Antibody Fv design against an archaeal methionine–tRNA ligase

The target is methionine–tRNA ligase from a Candidatus Lokiarchaeota archaeon, possibly a single domain of it: MSLKTPNNPTKFNGEFNIFFCLILSMNEKKEIISYGEFLKLDIRIGLVVEAESIPKSRNLIKVMVDLGEEEPRQILAGMAQFFKPEEFVGKKVVVLTNLKPRKMMGLWSKGMILAADVGNKPYLLSLPPEVKEEVPVGSIVR

The starting Fv, with heavy (HC) and light (LC) variable domains: VH: EVQLQESGPSLVKPSQTLSLTCSVTGDSVTNRLWSWIRKFPGNKLEYMGYISDDGDTRYHPSLKSRISITRDTSKNQYYLQLNSVTTEDTATYYCASRPKGVWGAGTTVTVSS VL: DIVLTQSPATLSVTPGDSVSLSCRASQSVEKLFHWYQQKSHESPRLLIKYVSRLVSGIPSRFSGSGSGTDFTLSINSVETEDFGMYFCQQYRNNRYTFGGGTKLEIK

The predicted pose of the binder on its target:
């Protein structure tokens, strides 16, 4: 029952690299989803009312987001290497609100702030400045 | 809980440098934005500036040429220096944490000959 | 700078009265706005964050409302411990300014 492999001390890097590149290429585009699948996402506009560093974290910012709920919602954002916390305060951001809560660094994150990823640097999505104050917090994004 | 205590001279002569210390307990001086705020006679409050968790500072434009905020992480303290003071700098000086909104007890500084 | 104008400057009341203190901003500060209380011989303390969020430990007789440029602090049935100064504060664009204060005093 044992499979004997020949004495093949190393695979050539070329074969492994080609296979690895094909896997990465196949994972760059996500599968097509139905409109019904998209409708399961609860995406809303929120106002960042507070943001602060998380002790001993190089990557996470604790962001408090007003979504029109009884109190601001805590969300942990992986943007600390690119933004100071105070740069978030006062921005209207796009939030996925119905993501399962996740505990990181001893703190709960109740959602995700959406960003455009350009070369591994995140850029926050927001409203055009001229309409920012006309769009209430908690407005649905569809 | 975070606690802040100001210390320094109560009397400074015009043209001298005002130097104040804020001692922080209950949190690290590297975890927050740490501010200096002053209250003039007549109850007017002025936000003077802050030092951020990474050591960057931002100052009120009217004070920018005279103010310095620094910190000592080993002592868990941060400091205010205000150069070339005049009698108009007479005020009660507070240190404060942001965003928690916790203030020290304040220290009154009189600038007088 | 965004100017905060508080009115009235002084409000004289009898304990048990209900009162409202006004703060008006020269331009919108959205919800980036707090209320502070300062009693005699004490440091300022934060009462209400983000316009309407009561800080833990502050009595429920305090409430805040408004948005944008017009803000109100309400005290339902003033108690003797409530007398003192009340300041509004805004922090839009990381530029911190305070109102001139309202003195709440016993009639």
């Amino acid at each position: 029952m044992s499979l004997k492999t020949p004495n093949n001390p190393t695979k050539f890097n070329g074969e492994f690299n080609i296979f690895f590149c094909l896997i990465l290429s196949m994972n760059e585009k996500k599968e097509i989803i139905s409109y019904g699948e998209f409708l399961k996402l609860d995406i809303r506009i929120g106002l960042v009312v507070e943001a602060e560093s998380i002790p001993k974290s190089r990557n996470l910012i604790k962001v408090m987001v007003d979504l029109g709920e009884e109190e601001p919602r805590q969300i942990l954002a992986g943007m600390a290497q690119f933004f100071k916390p105070e740069e978030f305060v006062g921005k209207k951001v796009v939030v996925l609100t119905n993501l399962k809560p996740r505990k990181m660094m001893g703190l709960w994150s109740k959602g995700m702030i959406l960003a455009a990823d350009v070369g591994n640097k995140p850029y926050l999505l927001s409203l055009p400045p001229e309409v920012k104050e006309e769009v209430p917090v908690g407005s649905i994004v569809r | 809980e975070v606690q802040l205590q100001e210390s320094g001279p109560s009397l400074v002569k015009p043209s001298q440098t005002l130097s104040l210390t804020c001692s922080v307990t209950g949190d690290s001086v590297t975890n927050r934005l740490w501010s200096w705020i002053r209250k003039f006679p007549g109850n007017k409050l002025e936000y003077m500036g802050y030092i951020s968790d990474d050591g960057d500072t931002r100052y009120h434009p009217s004070l920018k040429s005279r103010i310095s905020i620094t910190r000592d992480t080993s002592k868990n303290q941060y400091y205010l220096q205000l150069n070339s003071v005049t009698t108009e700098d007479t005020a009660t000086y507070y240190c404060a944490s942001r965003p928690k909104g916790v203030w020290g007890a304040g220290t009154t500084v009189t600038v007088s000959s | 700078d965004i100017v905060l104008t508080q009115s009235p400057a002084t409000l004289s009341v009898t304990p048990g009265d209900s009162v409202s203190l006004s703060c008006r901003a020269s331009q919108s500060v959205e919800k980036l706005f707090h209320w502070y209380q300062q009693k005699s011989h004490e440091s300022p303390r934060l009462l209400i964050k983000y316009v309407s969020r009561l800080v833990s430990g502050i009595p429920s007789r305090f409430s805040g409302s408004g948005s944008g440029t017009d803000f109100t602090l309400s005290i339902n049935s003033v108690e003797t411990e409530d007398f003192g100064m009340y300041f509004c504060q805004q922090y839009r664009n990381n530029r911190y300014t305070f109102g001139g204060g309202t003195k709440l005093e016993i009639k």

Antibody residues carry HC or LC and are numbered sequentially along each chain; unprefixed residues belong to the target. The site includes strand residues Leu47 to Ser53, Met64 and Asp66, loop residues such as Glu71, Pro72, Lys84 and Val89, and helical Glu86, Lys132 and Glu133. It is largely acidic, with nonpolar side chains among the charges.

All structures and binding changes here are computed, not measured. Each step makes swaps in the best design so far, called the incumbent, and is compared with it.

Step 1. Once HC Pro99→Tyr + LC Tyr50→Phe is made, the predicted interaction is badly undermined. HC Pro99, in CDR-H3, rests against Glu50 and Glu52. The larger tyrosine hydrogen-bonds to Glu50 and reaches Met64, Glu71 and Pro72, but leaves Glu52. In CDR-L2, LC Phe50 keeps Val49 and meets Asp66, while losing Glu50 and Pro72. The antibody docks differently, so the new contacts may reflect displacement more than improved fit. The starting design remains the incumbent.

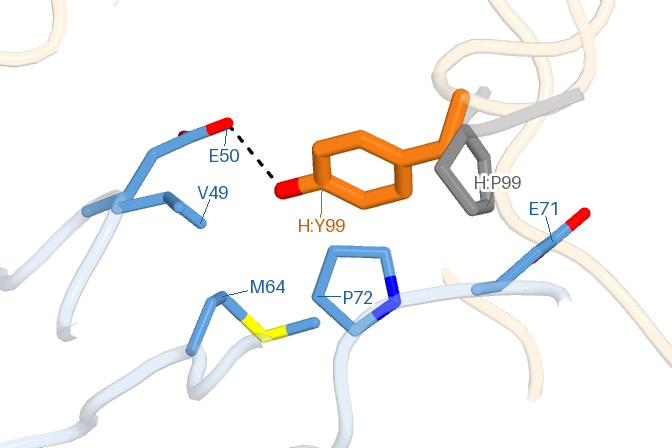
HC Pro99→Tyr near Glu50, Met64, Glu71 and Pro72, with the old binder laid onto the new pose (old side chain gray, new orange, target residues blue). Throughout, dashed lines are the polar contacts of just the one model drawn; the discussion ignores those that don't recur across predictions.

Step 2. For HC Leu33→Ile + LC Tyr50→Trp, the model points to a gain in affinity. HC Ile33, in CDR-H1, lies against Glu86 as the leucine does. LC Trp50 retains the tyrosine's contacts with Val49, Glu50 and Pro72 and adds Met64, while framework LC Lys49 gains a salt bridge to Glu50. The broader indole ring plausibly covers this nonpolar patch better, though its share of the gain is not isolated. Both swaps are carried forward.

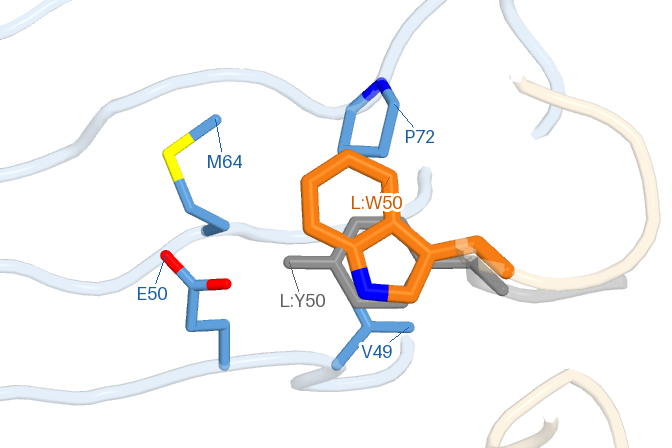
LC Tyr50→Trp beside Val49, Glu50, Met64 and Pro72.

Step 3. In silico, the HC Asp53→Ser + LC Lys31→Tyr variant's affinity falls far below the incumbent's. HC Asp53, in CDR-H2, hydrogen-bonds to Ser53, and LC Lys31, in CDR-L1, lies against Asp66 and forms a salt bridge with it. Serine has a shorter reach, and tyrosine has no positive charge to offer. The variant cannot be placed reliably on the target, so its own contacts are unknown. Neither swap is kept.

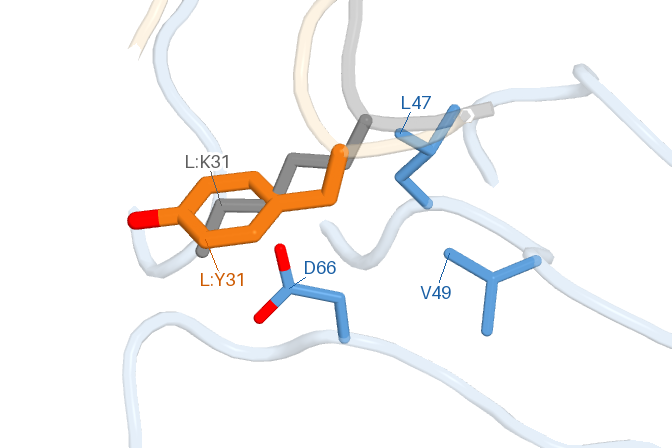
LC Lys31→Tyr with Leu47, Val49 and Asp66.

Step 4. For LC Leu32→Ile + LC Trp50→Met, predicted binding is much lower. In the incumbent, LC Leu32 of CDR-L1 and LC Trp50 both press on Val49. The replacements are still hydrophobic, but isoleucine branches closer to the backbone and methionine trades a flat ring for a flexible chain. No dependable complex emerges, which suggests that shape matters here as well as hydrophobicity. The incumbent stands.

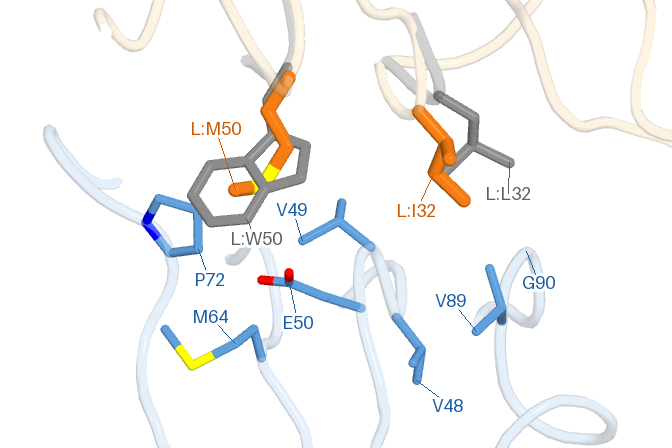
LC Trp50→Met + LC Leu32→Ile near Val49, Glu50, Met64, Pro72 and Val89.

Step 5. Next is HC Ser52→Ala + LC Leu32→Pro. It sharply hurts modelled binding. HC Ser52, in CDR-H2, only grazes Glu86, so alanine gives up little direct contact. Proline removes the leucine's reach toward Val49 and constrains the CDR-L1 backbone. That makes it the likelier cause, but the docking is too uncertain to confirm this. Both swaps are dropped.

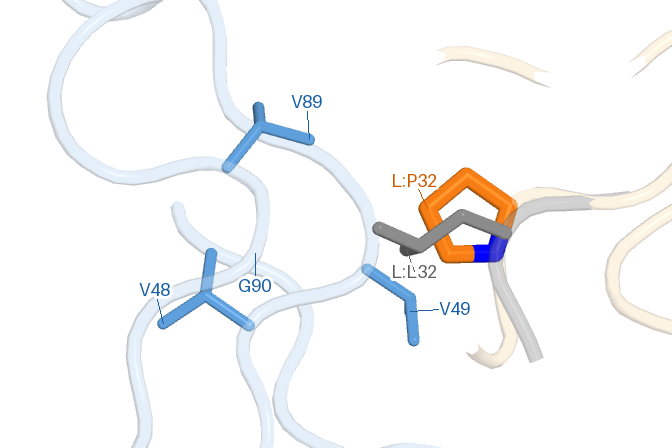
LC Leu32→Pro near Val48, Val49, Val89 and Gly90, with the variant laid onto the earlier design's pose.

Step 6. With LC Lys31→Tyr + LC Trp50→Phe, the antibody is expected to grip the target far more loosely than the incumbent does. The pair removes the charge facing Asp66 and shrinks the ring covering Val49, Glu50, Met64 and Pro72. The model finds no convincing arrangement. Each replacement also appears in an earlier poor pair, so neither can be singled out, and the incumbent stays.

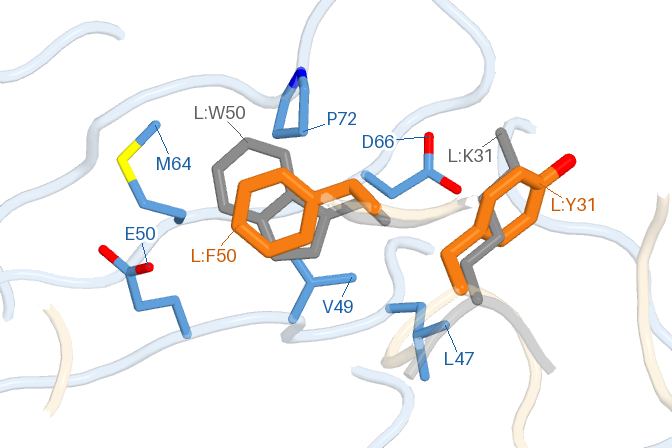
LC Trp50→Phe + LC Lys31→Tyr near Val49, Met64, Asp66 and Pro72, with the variant laid onto the earlier design's pose.

Step 7. Once LC Glu30→His + LC Lys49→Asn is made, the computed interaction weakens severely. LC Glu30, in CDR-L1, touches Leu47 but sits near the like-charged Glu133, a repulsion that histidine could relieve. Asparagine, however, cannot replace the salt bridge from LC Lys49 to Glu50. Any relief is apparently outweighed, although the variant's placement is too doubtful to show how. Neither swap is retained.

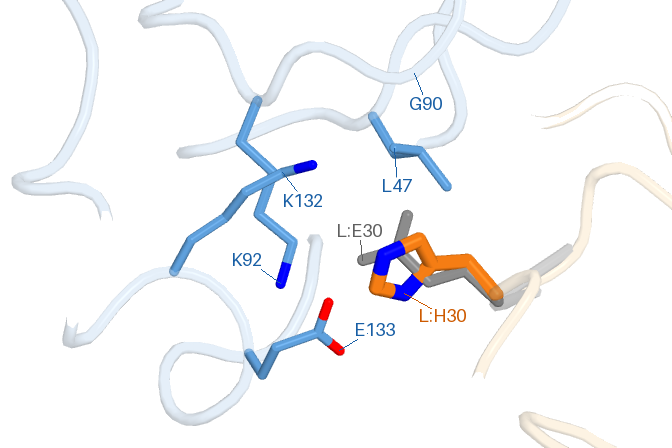
LC Glu30→His near Leu47, Lys132 and Glu133, with the variant laid onto the earlier design's pose.

Step 8. For HC Tyr50→His + LC Tyr91→Lys, the model points to a large loss in affinity. HC Tyr50, in CDR-H2, hydrogen-bonds to Glu86, which the shorter histidine may not reach. LC Tyr91, in CDR-L3, lies against Val89 and hydrogen-bonds to the backbone of Val49. Lysine would bring a charge to these valines and remove the ring. No trustworthy binding mode results, and the incumbent is unchanged.

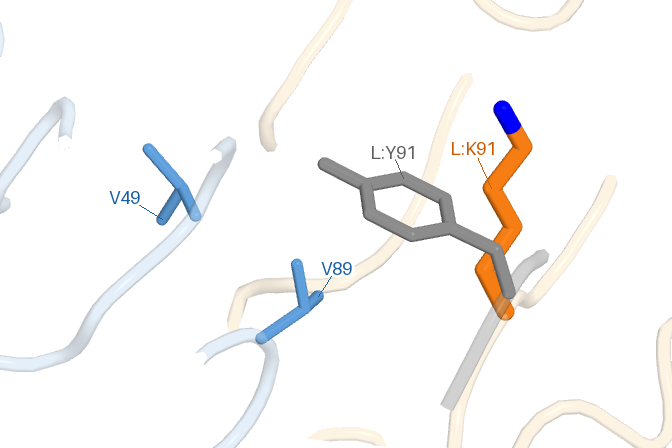
LC Tyr91→Lys with Val49 and Val89.

Step 9. In silico, the HC Pro99→Leu + LC Arg53→Lys variant's affinity improves over the incumbent's. HC Leu99 sits against Glu50 and Glu52, as the proline does. LC Lys53, in CDR-L2, preserves the arginine's packing and salt bridge with Glu71. Elsewhere, LC Asn94 recovers a hydrogen bond to the Glu86 backbone seen in the starting design. With the swapped residues keeping their partners, the contacts explain little; leucine may fit the glutamates' carbon stems better or let CDR-H3 relax. Both swaps join the incumbent.

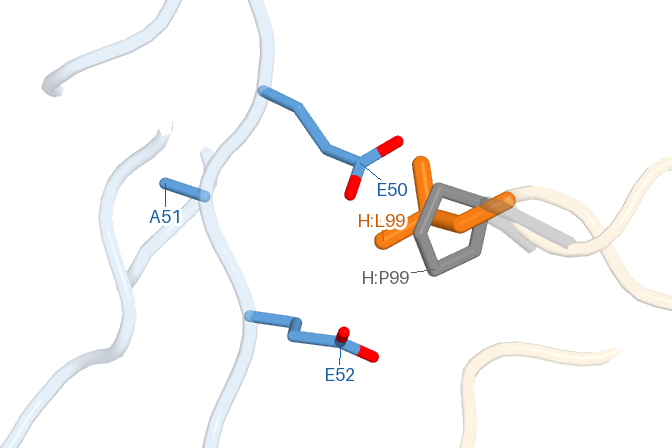
HC Pro99→Leu beside Glu50, Ala51 and Glu52.

Step 10. For LC Lys31→Ile + LC Lys49→Ile, predicted binding is lower. LC Ile31 touches Val49 and Asp66 but cannot form the lysine's salt bridge to Asp66. LC Ile49 loses the bridge to Glu50 and makes no lasting contact in its place. The added nonpolar packing seems not to repay the lost charge pairing, and the lysines stay.

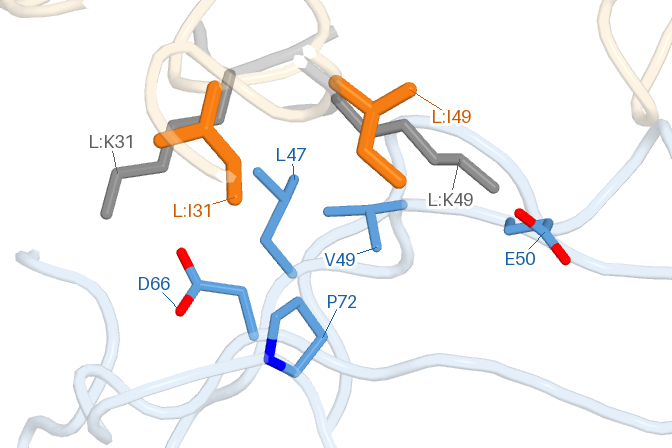
LC Lys31→Ile + LC Lys49→Ile with Val49, Glu50 and Asp66.

Step 11. Next is LC Trp50→Met + LC Lys53→His. It greatly hurts modelled binding. LC Met50 still touches Val49 and Pro72, but loses Glu50, Met64 and the hydrogen bond that the incumbent's tryptophan makes to the Val49 backbone. LC His53 meets Pro72 and holds Glu71 by a hydrogen bond in place of a salt bridge. HC Tyr50 gains packing against Glu86, but HC Leu99 leaves Glu50 and LC Asn94 loses its bond to the Glu86 backbone. The loosening thus appears to spread beyond CDR-L2. The incumbent holds.

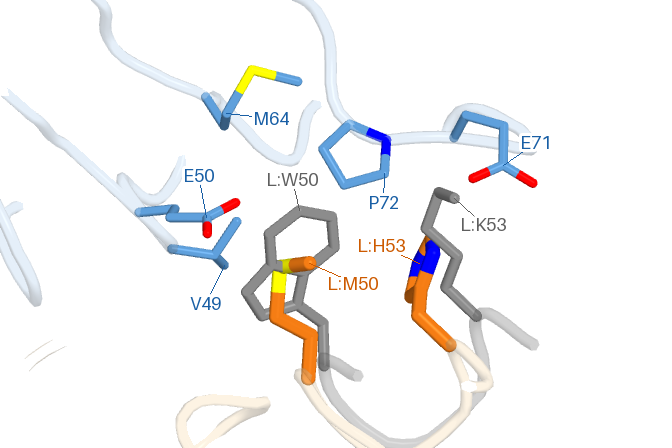
LC Trp50→Met + LC Lys53→His with Val49, Glu50, Met64, Glu71 and Pro72.

Step 12. With HC Leu99→Glu + LC Tyr91→Met, the antibody is expected to hold the target much more weakly than the incumbent does. HC Glu99 would put a negative charge beside Glu50 and Glu52, inviting repulsion. LC Met91 lacks both the ring that meets Val89 and the hydroxyl that can bond to the Val49 backbone. Either could matter, and the model settles on no credible complex. Both are discarded.

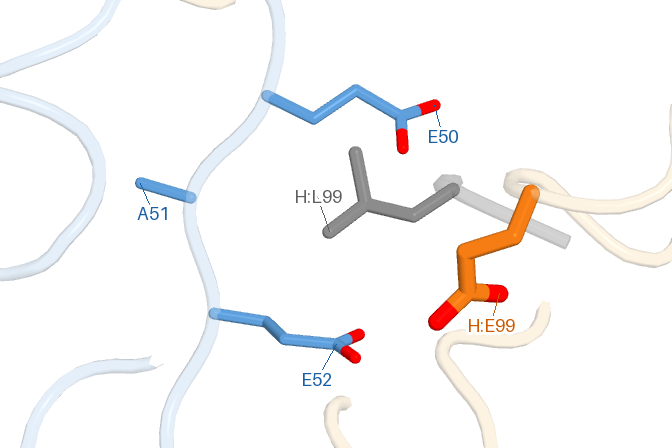
HC Leu99→Glu with Glu50, Ala51 and Glu52.

Step 13. Once HC Ile33→Arg + LC Tyr91→Leu is made, the predicted interaction is weakened. The antibody adopts a different pose. Whereas HC Ile33 only brushes Glu86, the arginine forms salt bridges with Glu50 and Glu52, lies against Met64 and hydrogen-bonds to Gln74, though it also nears the like-charged Lys62. LC Leu91 loses Val89 and the backbone hydrogen bond, and scarcely reaches Val49. The arginine's contacts apparently do not make up for what the original arrangement provides. The incumbent remains.

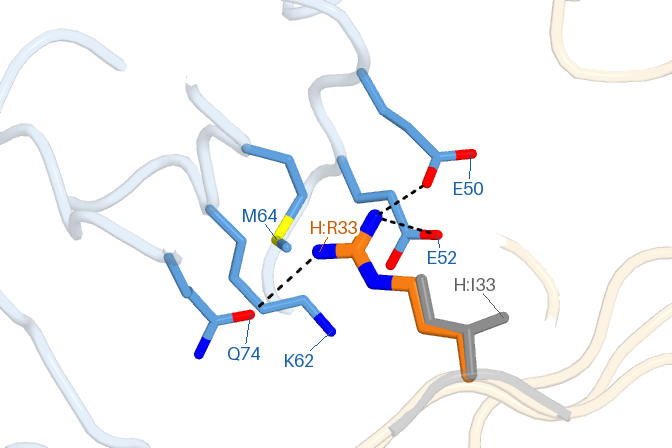
HC Ile33→Arg with Glu50, Glu52, Lys62, Met64 and Gln74, with the old binder laid onto the new pose.

Step 14. For LC Trp50→Leu + LC Tyr91→Ile, the model points to a steep loss in affinity. In the incumbent, both aromatic residues cover nonpolar surface and hydrogen-bond to the Val49 backbone. Leucine and isoleucine are smaller, and their side chains cannot donate such bonds. The variant has no reliable docking, consistent with the loss of these anchors, and is set aside.

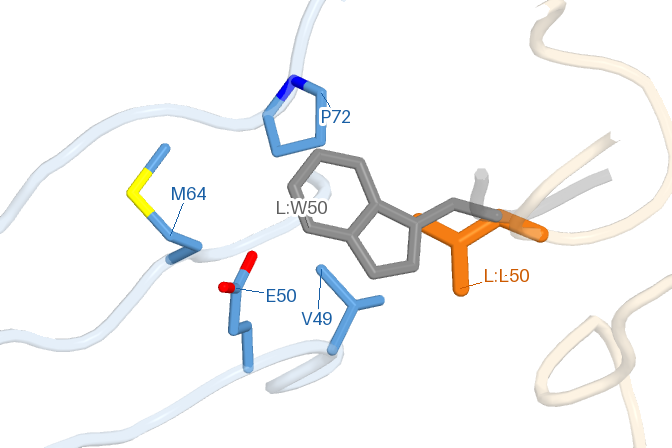
LC Trp50→Leu with Val49, Glu50, Met64 and Pro72.

The best design is the one from step 9, carrying HC Leu33→Ile + HC Pro99→Leu + LC Tyr50→Trp + LC Arg53→Lys. It is predicted to bind better than the start, and its interface is modelled with confidence.

Final sequence: VH: EVQLQESGPSLVKPSQTLSLTCSVTGDSVTNRIWSWIRKFPGNKLEYMGYISDDGDTRYHPSLKSRISITRDTSKNQYYLQLNSVTTEDTATYYCASRLKGVWGAGTTVTVSS VL: DIVLTQSPATLSVTPGDSVSLSCRASQSVEKLFHWYQQKSHESPRLLIKWVSKLVSGIPSRFSGSGSGTDFTLSINSVETEDFGMYFCQQYRNNRYTFGGGTKLEIK

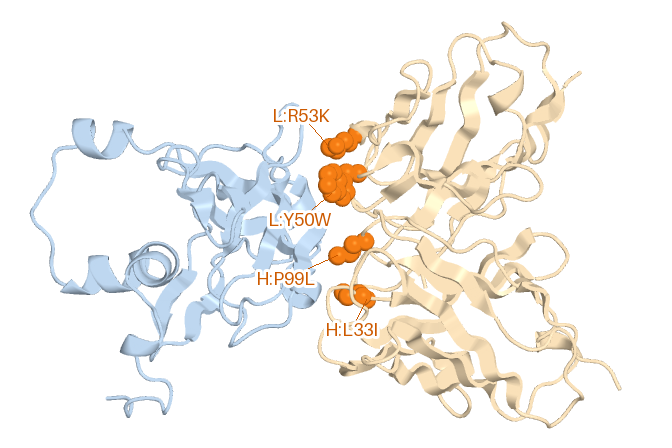
The whole final complex, with the target pale blue, the binder pale orange and side chains that differ from the start as orange spheres.

Because every step pairs swaps, preferences at single positions are inferences. The predictions favor a light-chain core around Val49: LC Trp50 spreading over Met64 and Pro72, LC Tyr91 against Val89, both bonded to the Val49 backbone, and LC Leu32 alongside. Around it they favor positive charges facing the acids, with LC Lys31 at Asp66, LC Lys49 at Glu50 and LC Lys53 at Glu71. At HC 99 they favor a medium-sized nonpolar side chain against Glu50 and Glu52.

The final model also pairs HC Arg32 with Glu52, HC Asp54 and HC Asp56 with Lys84, and LC Arg92 with Glu133, though no step varies these. The changes to avoid, on these predictions, are replacing the core aromatics with smaller or aliphatic side chains, neutralizing the lysines, putting proline at LC 32, and placing an acid or a bulky ring at HC 99.